Engineer: An arginine on a helix marks this site on our target, an anti-sigma factor antagonist from Bacillota. The binder is a nanobody.

Target: MPLTVKKQGEKLVASIRGDIDHHSALALRNAIDEAISRFRSKTLVLDFSEVTFMDSSGVGLVLGRYRNICAYGGELELRGLSLRHMKIMKLSGIEKIAKIKGGEENVKAAK

Starting binder: QVQLQESGGGLVQAGGSLRLSCAASGRTFSTLDMGWFRQAPGKEREFVATISPRYGTTYYTDSVKGRFTISRDNAKNTVYLQMNSLKPDDTAVYYCAAAVDTVSITTELNNYDYWGQGTQVTVSS

Modelled complex:
């Protein structure tokens, strides 16, 4: 599945495309953790704008990255969650540990 | 600057194996993600695999997962692609690439600034 983890200023942005499930989650986790260790950016951004499906592995991905960046005082931001996925994250208490920005109501033109 | 040279391509029967090598020159090899891309006739260049410099974290396109293994030897400034269980659909020119230094793992062409000349892999049925 397509993935890019890229430093953009003081932010480290993980852009994910496709399905987040127990089959893909380990590779995503490992790739993002490698970049966290390498760059130790002030803010980690997880960009879900091209995620098509997400099960509970997505919540685990967020929680695990939060614990990882807290070790050096970093912040977590989530972008591009669909309305459905945003509700799942909010019900899981993710708002308490991460800034949640944008969503399906901010849908890109030309969908 | 990073200069990249692939080797190890050739003609192989379906089900066979090949090992590609990419020799890198330049002082920054050990700090960059290295990747393999391929381009079949009439198709766009596509991501195959990438490997991180520090922990050797790998990432693969789905069609090669379990069959191809990317590895690196930082002492030799070389990245490898071990290709097993080859299929005719794997026929392509294979390119070694190095990512820009602000990227850790990427499947996207635009994040790779340094490219080799390519090596042909042909898988006959």
């Amino acid at each position: 599945m397509p993935l890019t983890v890229k430093k953009q200023g003081e932010k480290l942005v993980a852009s994910i495309r496709g399905d987040i499930d127990h089959h893909s989650a380990l590779a995503l986790r490992n790739a993002i953790d490698e970049a966290i260790s390498r760059f130790r950016s002030k803010t980690l951004v997880l960009d879900f704008s091209e995620v098509t499906f997400m099960d509970s592995s997505g919540v685990g991905l967020v929680l695990g990255r939060y614990r990882n960046i807290c070790a050096y005082g970093g912040e977590l931001e989530l972008r591009g969650l669909s309305l459905r996925h945003m509700k799942i994250m909010k019900l899981s208490g993710i708002e308490k540990i991460a800034k949640i920005k944008g969503g399906e109501e901010n849908v890109k033109a030309a969908k | 600057q990073v200069q990249l040279q692939e080797s190890g391509g050739g003609l192989v029967q379906a089900g066979g194996s090949l090992r590609l090598s990419c020799a890198a020159s330049g002082r920054t090899f050990s700090t960059l993600d290295m990747g393999w891309f391929r381009q079949a006739p009439g198709k766009e260049r596509e991501f195959v695999a990438t490997i991180s410099p520090r922990y050797g974290t790998t990432y693969y396109t789905d069609s090669v997962k379990g069959r191809f293994t990317i590895s690196r030897d930082n002492a030799k400034n070389t990245v490898y692609l071990q290709m097993n269980s080859l299929k005719p659909d794997d026929t392509a020119v294979y390119y070694c690439a190095a990512a820009v230094d602000t990227v850790s793992i990427t499947t996207e062409l635009n994040n790779y600034d340094y490219w080799g000349q390519g090596t042909q892999v042909t898988v006959s049925s």

Analyst: Every structure and binding effect here is computed by a predictive model, not measured. Numbering is sequential along each chain, not an antibody scheme.

Engineer: Binder P53 grazes target R38, while T102 and S104 pair backbones with target K7 and V5, and S104 touches target A35. Is the P53G, T102S, S104T variant a gain, loss or neutral?

Analyst: A predicted loss, with no reliable pose to explain it.

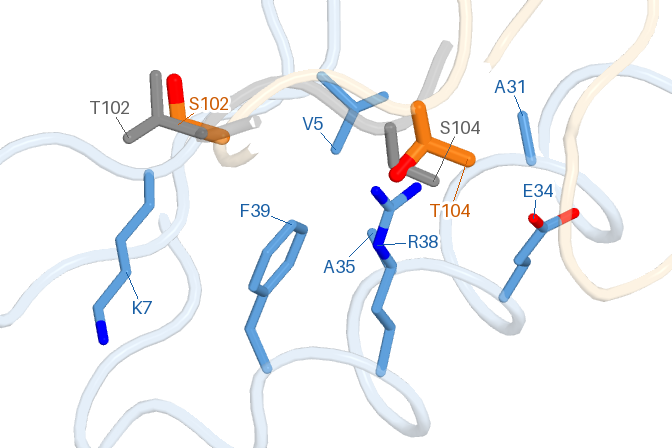
S104T and T102S near target V5, K7 and A35, with old side chains gray, new ones orange and target residues blue. Only one of the repeated predictions is pictured each time, with dashes for its possible hydrogen bonds; a bond that most other predictions lack is treated as absent in the text.

Engineer: Binder D101, T102 and N111 hydrogen-bond to target R38, K7 and K6. Would D101Q, T102F and N111T hurt the grip?

Analyst: Yes, predicted binding weakens. Phenylalanine lies against target V5, A35, R38 and F39, but the pose shifts and all three bonds disappear, probably outweighing that packing.

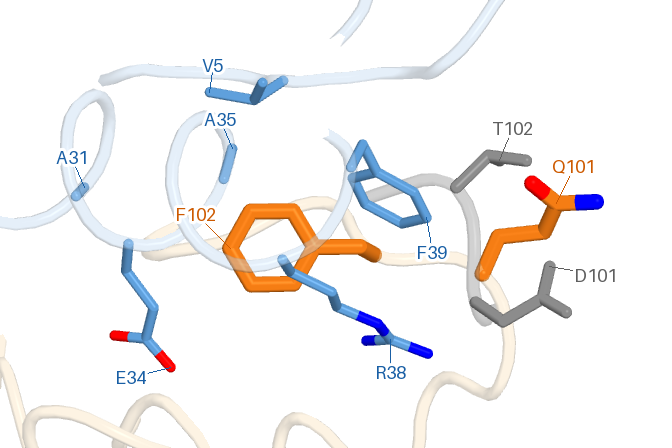
T102F and D101Q near target V5, R38 and F39, with the old binder laid onto the new pose.

Engineer: Binder I105 contacts target V5 and A31, T107 meets target P2 and L3, and E108 salt-bridges target R17. True or false: I105L, T107P and E108D would outperform the start.

Analyst: False, they are predicted to underperform. Leucine pairs with target L3 in a shifted pose, and proline touches target P2. Salt bridges to target R17 and R38 vanish, a possible cause.

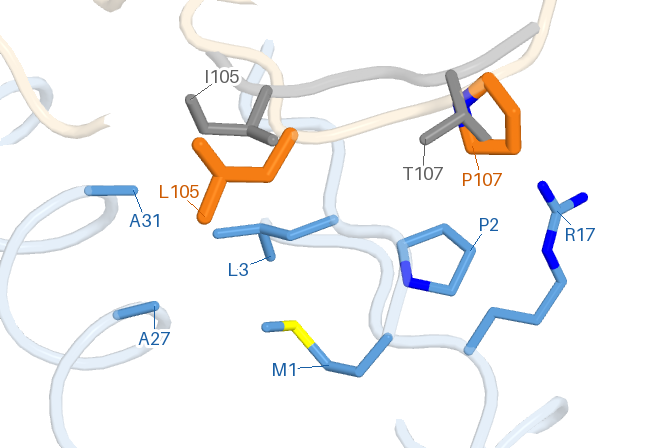
I105L and T107P near target P2, L3 and A31, with the old binder laid onto the new pose.

Engineer: Binder I105 pairs backbones with target V5 and rests on target A31. Does I105K bind more tightly?

Analyst: No, modelled binding is far weaker, with no dependable pose. A charge probably suits this nonpolar spot poorly.

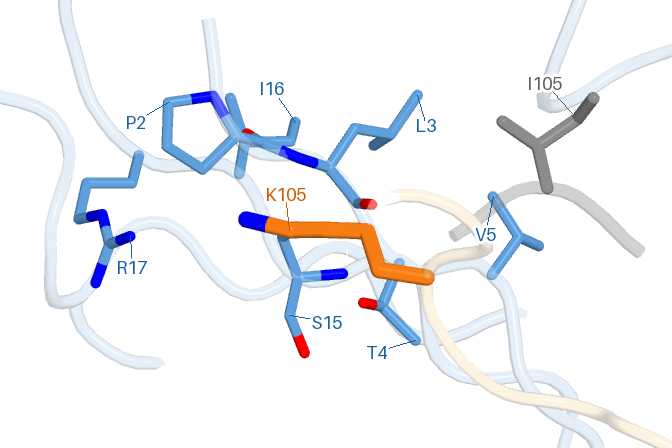
I105K laid onto the earlier pose, near target L3, V5 and R17.

Engineer: In CDR2, S52 touches and hydrogen-bonds to target E34. Does S52T favour binding or disfavour it?

Analyst: It strongly favours predicted binding, making this the current lead. Threonine keeps the bond, and the pose shifts so that the backbones of binder R54 and Y55 also bond to E34. The added methyl may settle the loop around that carboxylate.

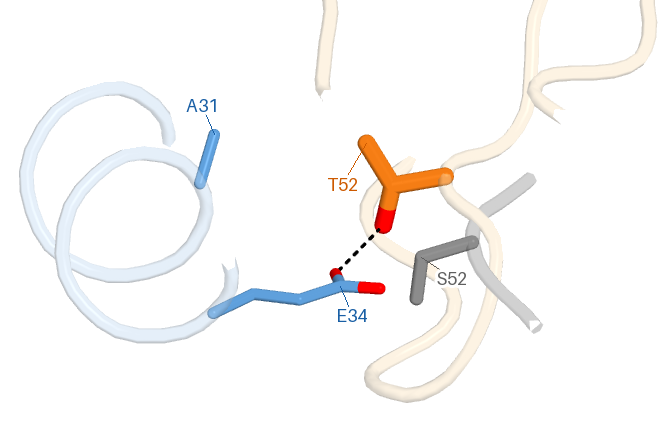
S52T beside target A31 and E34.

Engineer: Now CDR1's T31 contacts target R38, I105 meets target L3, A27 and A31, and E108 bridges to target R17. Quick check on T31D, I105L and E108D: gain, loss or wash?

Analyst: A predicted gain, and all three carry forward. Binder D31 adds a salt bridge to R38, leucine keeps isoleucine's contacts, and D108 has no steady partner. The new charge pair may be responsible, but no swap is isolated.

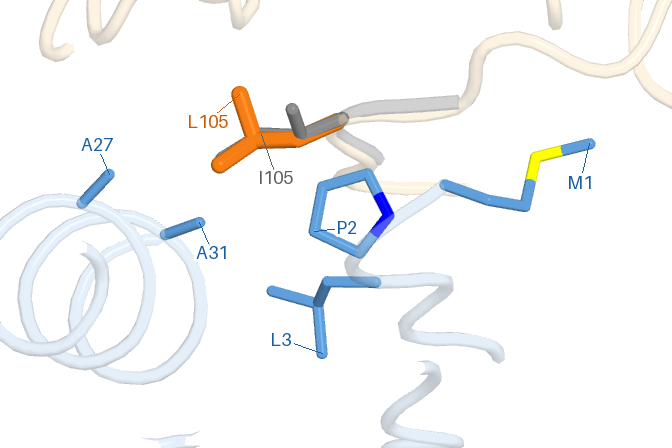
I105L beside target L3, A27 and A31.

Engineer: Binder T57 rests on target A27 and N30. Label T57M: gain, loss or neutral?

Analyst: A computed loss. Methionine touches the same two residues, so its contacts don't explain the drop.

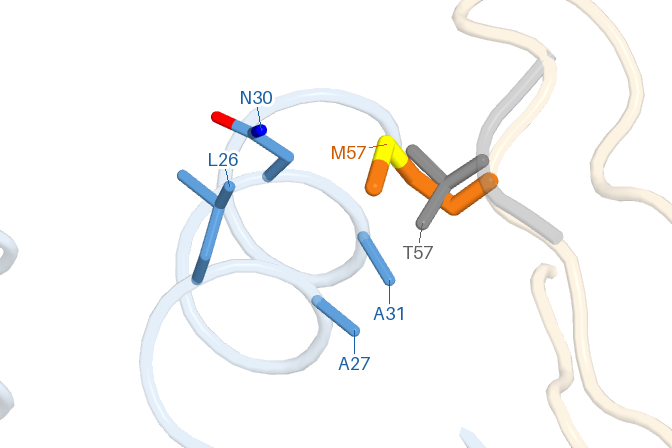
T57M beside target A27 and N30.

Engineer: Binder Y55 lies against target D33 and E34. Would Y55S hurt the grip?

Analyst: Yes, it is expected to weaken. Serine keeps the backbone bond to E34 and adds another hydrogen bond, which apparently cannot replace the ring's broad contact with the helix.

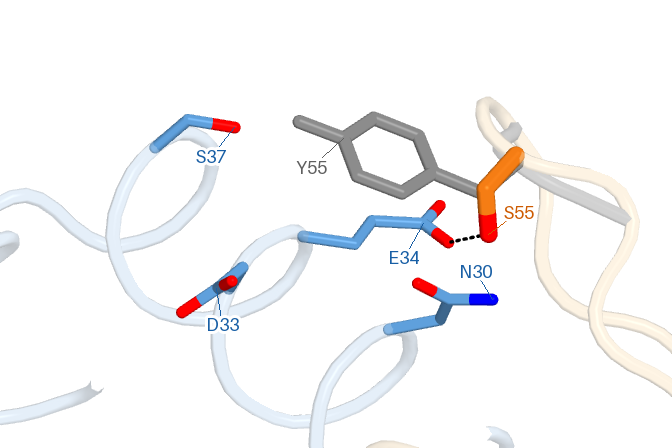
Y55S beside target D33 and E34.

Engineer: Back to binder T57, on target A27 and N30. True or false: T57D would outperform the current lead.

Analyst: False, it underperforms in the prediction. Aspartate hydrogen-bonds to N30 but leaves A27, whose methyl group probably prefers a less polar neighbour.

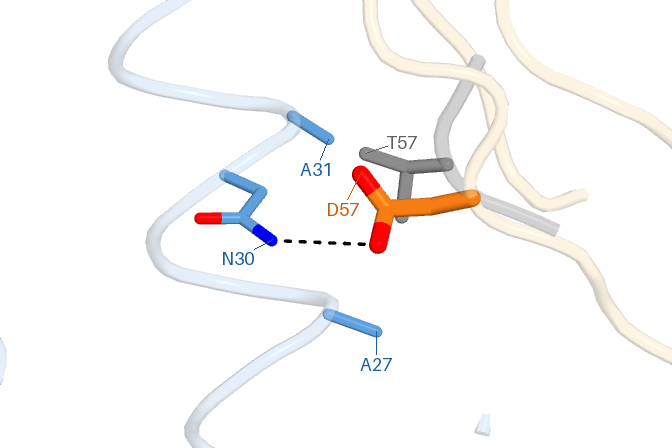
T57D beside target A27, N30 and A31.

Engineer: Binder T102 contacts target V5, K6 and R38, L105 meets target L3, A27 and A31, and T107 grazes target P2. Does the T102N, L105F, T107S variant bind more tightly?

Analyst: No, predicted binding is essentially unchanged, so the current lead stays. Asparagine pairs backbones with target K7, phenylalanine touches target L3 and A31, and serine reaches target M1. These may offset lost backbone bonds to L3 and V5.

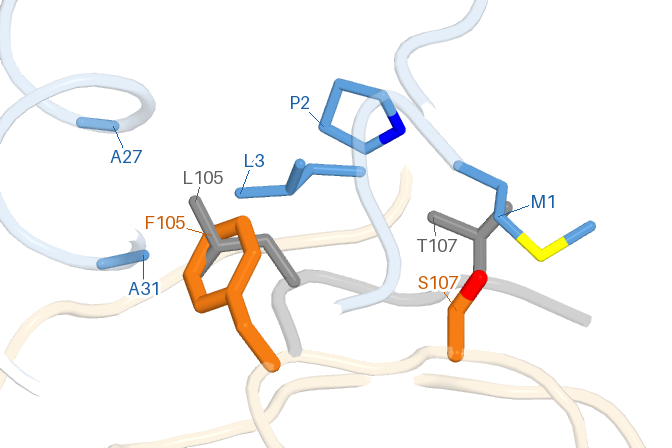
L105F and T107S near target M1, L3 and A31.

Engineer: Binder D31 bridges to target R38, V100 has no steady partner, and T107 brushes target P2. Do D31T, V100G and T107P favour binding?

Analyst: They strongly disfavour it in the model. Proline settles against P2, but the R38 salt bridge goes. That loss could matter, as could glycine loosening CDR3.

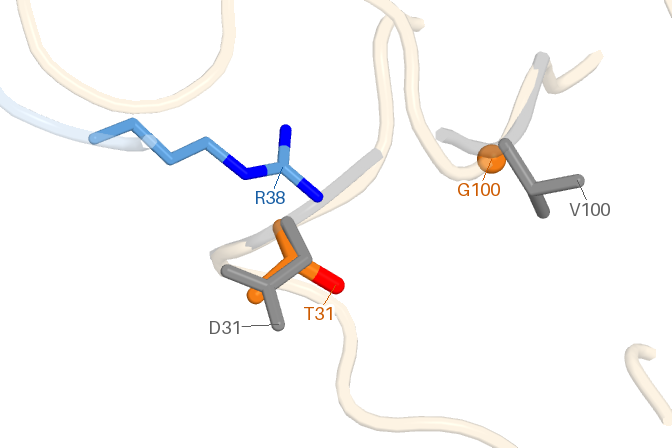
D31T and V100G with target R38.

Engineer: Take T107P alone, where threonine only skims target P2. Gain, loss or wash?

Analyst: A predicted gain, and it joins the current lead. The ring sits against P2, plausibly adding nonpolar contact while stiffening the loop. This suggests the previous loss involves D31T, V100G or both.

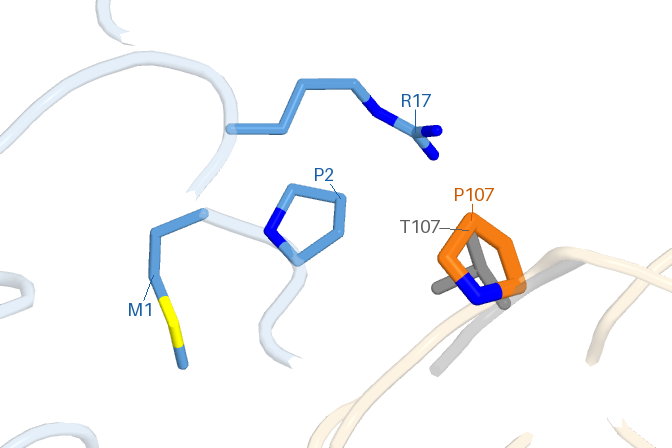
T107P near target M1, P2 and R17.

Engineer: Binder Y55 covers target D33 and E34, Y59 touches target M1, and V103 meets target V5, A31, E34 and A35. How would you label Y55N, Y59W and V103Y?

Analyst: A large predicted loss. Y103 reaches target R38 and F39 but leaves A31, asparagine gives up target D33, and tryptophan finds no steady contact. Binder T102 also loses its hydrogen bonds, perhaps through crowding, though no single swap can be blamed.

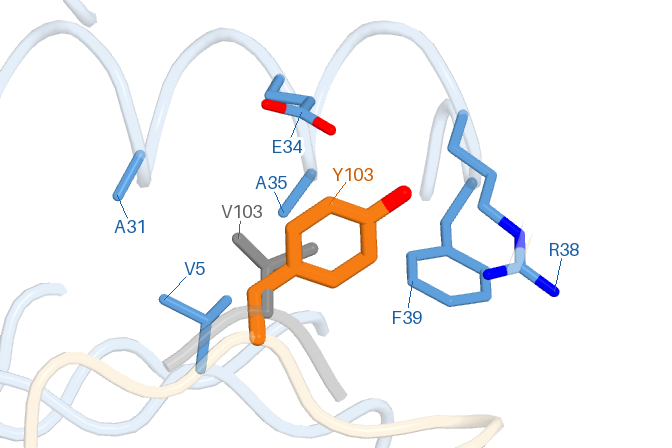
V103Y among target V5, A35, R38 and F39.

Engineer: Binder T57 still touches target A27 and N30. Would T57M hurt the grip with the proline in place?

Analyst: Yes, predicted binding falls sharply. Methionine keeps only N30, and binder T102 loses its bond to target V5. The longer side chain may fit poorly against the helix.

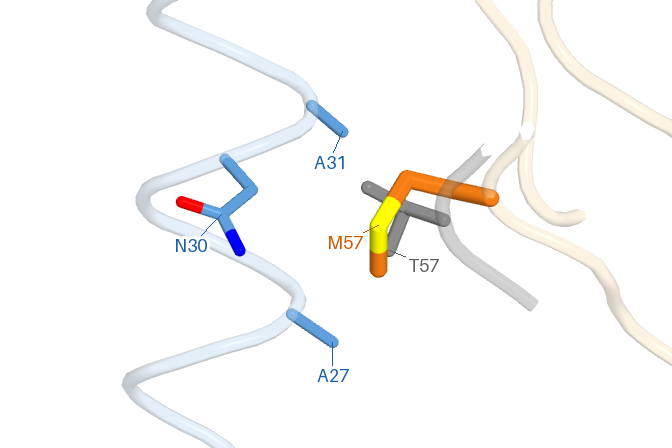
T57M near target A27, N30 and A31.

Engineer: Binder L105 pairs backbones with target L3 and covers target A27 and A31. True or false: L105G would outperform the current lead.

Analyst: False, it is predicted to do far worse. Glycine merely brushes target M1, P2 and L3. A nonpolar side chain on those alanines probably helps hold the backbone pairing in place.

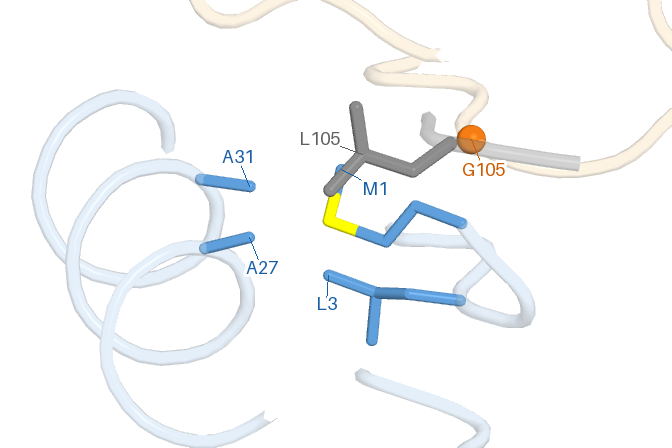
L105G near target L3, A27 and A31.

Engineer: Binder T52 hydrogen-bonds to target E34. Does T52G bind more tightly?

Analyst: No, computed binding is far weaker, and no trustworthy pose emerges. Removing the hydroxyl and freeing the backbone may unsettle CDR2.

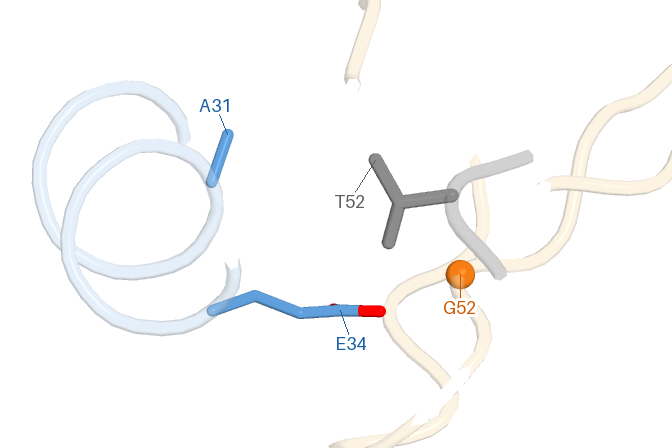
T52G with target A31 and E34.

Engineer: T52L replaces that same partner of target E34. Does it favour binding or disfavour it?

Analyst: It strongly disfavours predicted binding. Leucine touches target A31 but has no hydroxyl for E34, suggesting that bulk cannot substitute for the bond.

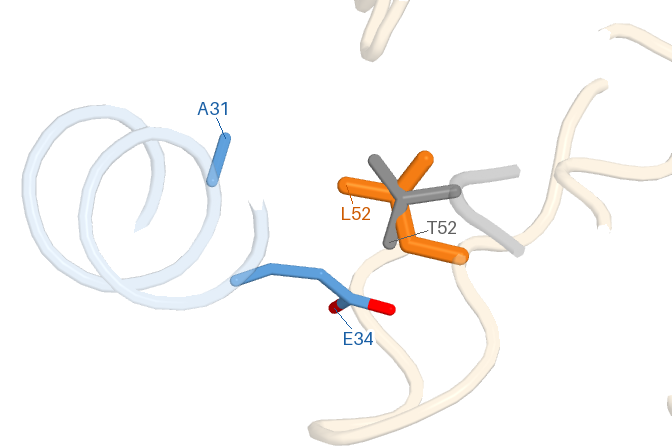
T52L beside target A31 and E34.

Engineer: Which design comes out best overall?

Analyst: The one carrying T31D, S52T, I105L, T107P and E108D. It is predicted to bind far better than the start, with a confidently modelled interface in which binder D108 does salt-bridge target R17.

Final binder: QVQLQESGGGLVQAGGSLRLSCAASGRTFSDLDMGWFRQAPGKEREFVATITPRYGTTYYTDSVKGRFTISRDNAKNTVYLQMNSLKPDDTAVYYCAAAVDTVSLTPDLNNYDYWGQGTQVTVSS

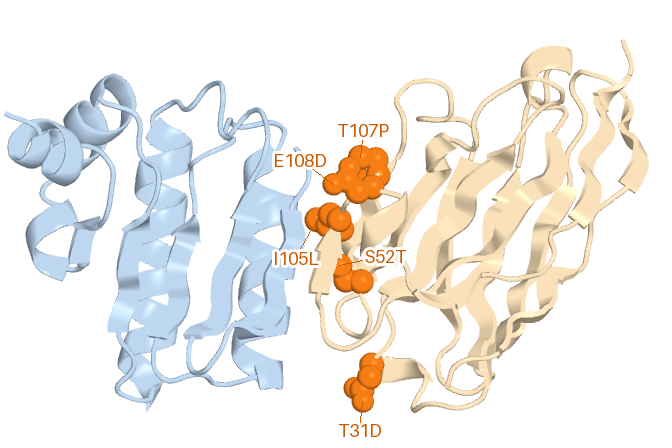
The final complex, with the target pale blue, the binder pale orange and side chains that differ from the start as orange spheres.

Engineer: What does this target want from a binder?

Analyst: On the helix, the predictions favour threonine at binder position 52 to bond with target E34, tyrosine at 55 to cover target D33 and E34, and compact threonine at 57. Aspartate at 31 complements target R38, though its effect is never isolated.

In CDR3, they favour backbone pairing with target V5 and L3 through binder 103 and 105, with aliphatic side chains on the helix's alanines, plus proline at 107 against target P2. They argue against glycine or leucine at 52, serine at 55, methionine or aspartate at 57, and lysine or glycine at 105.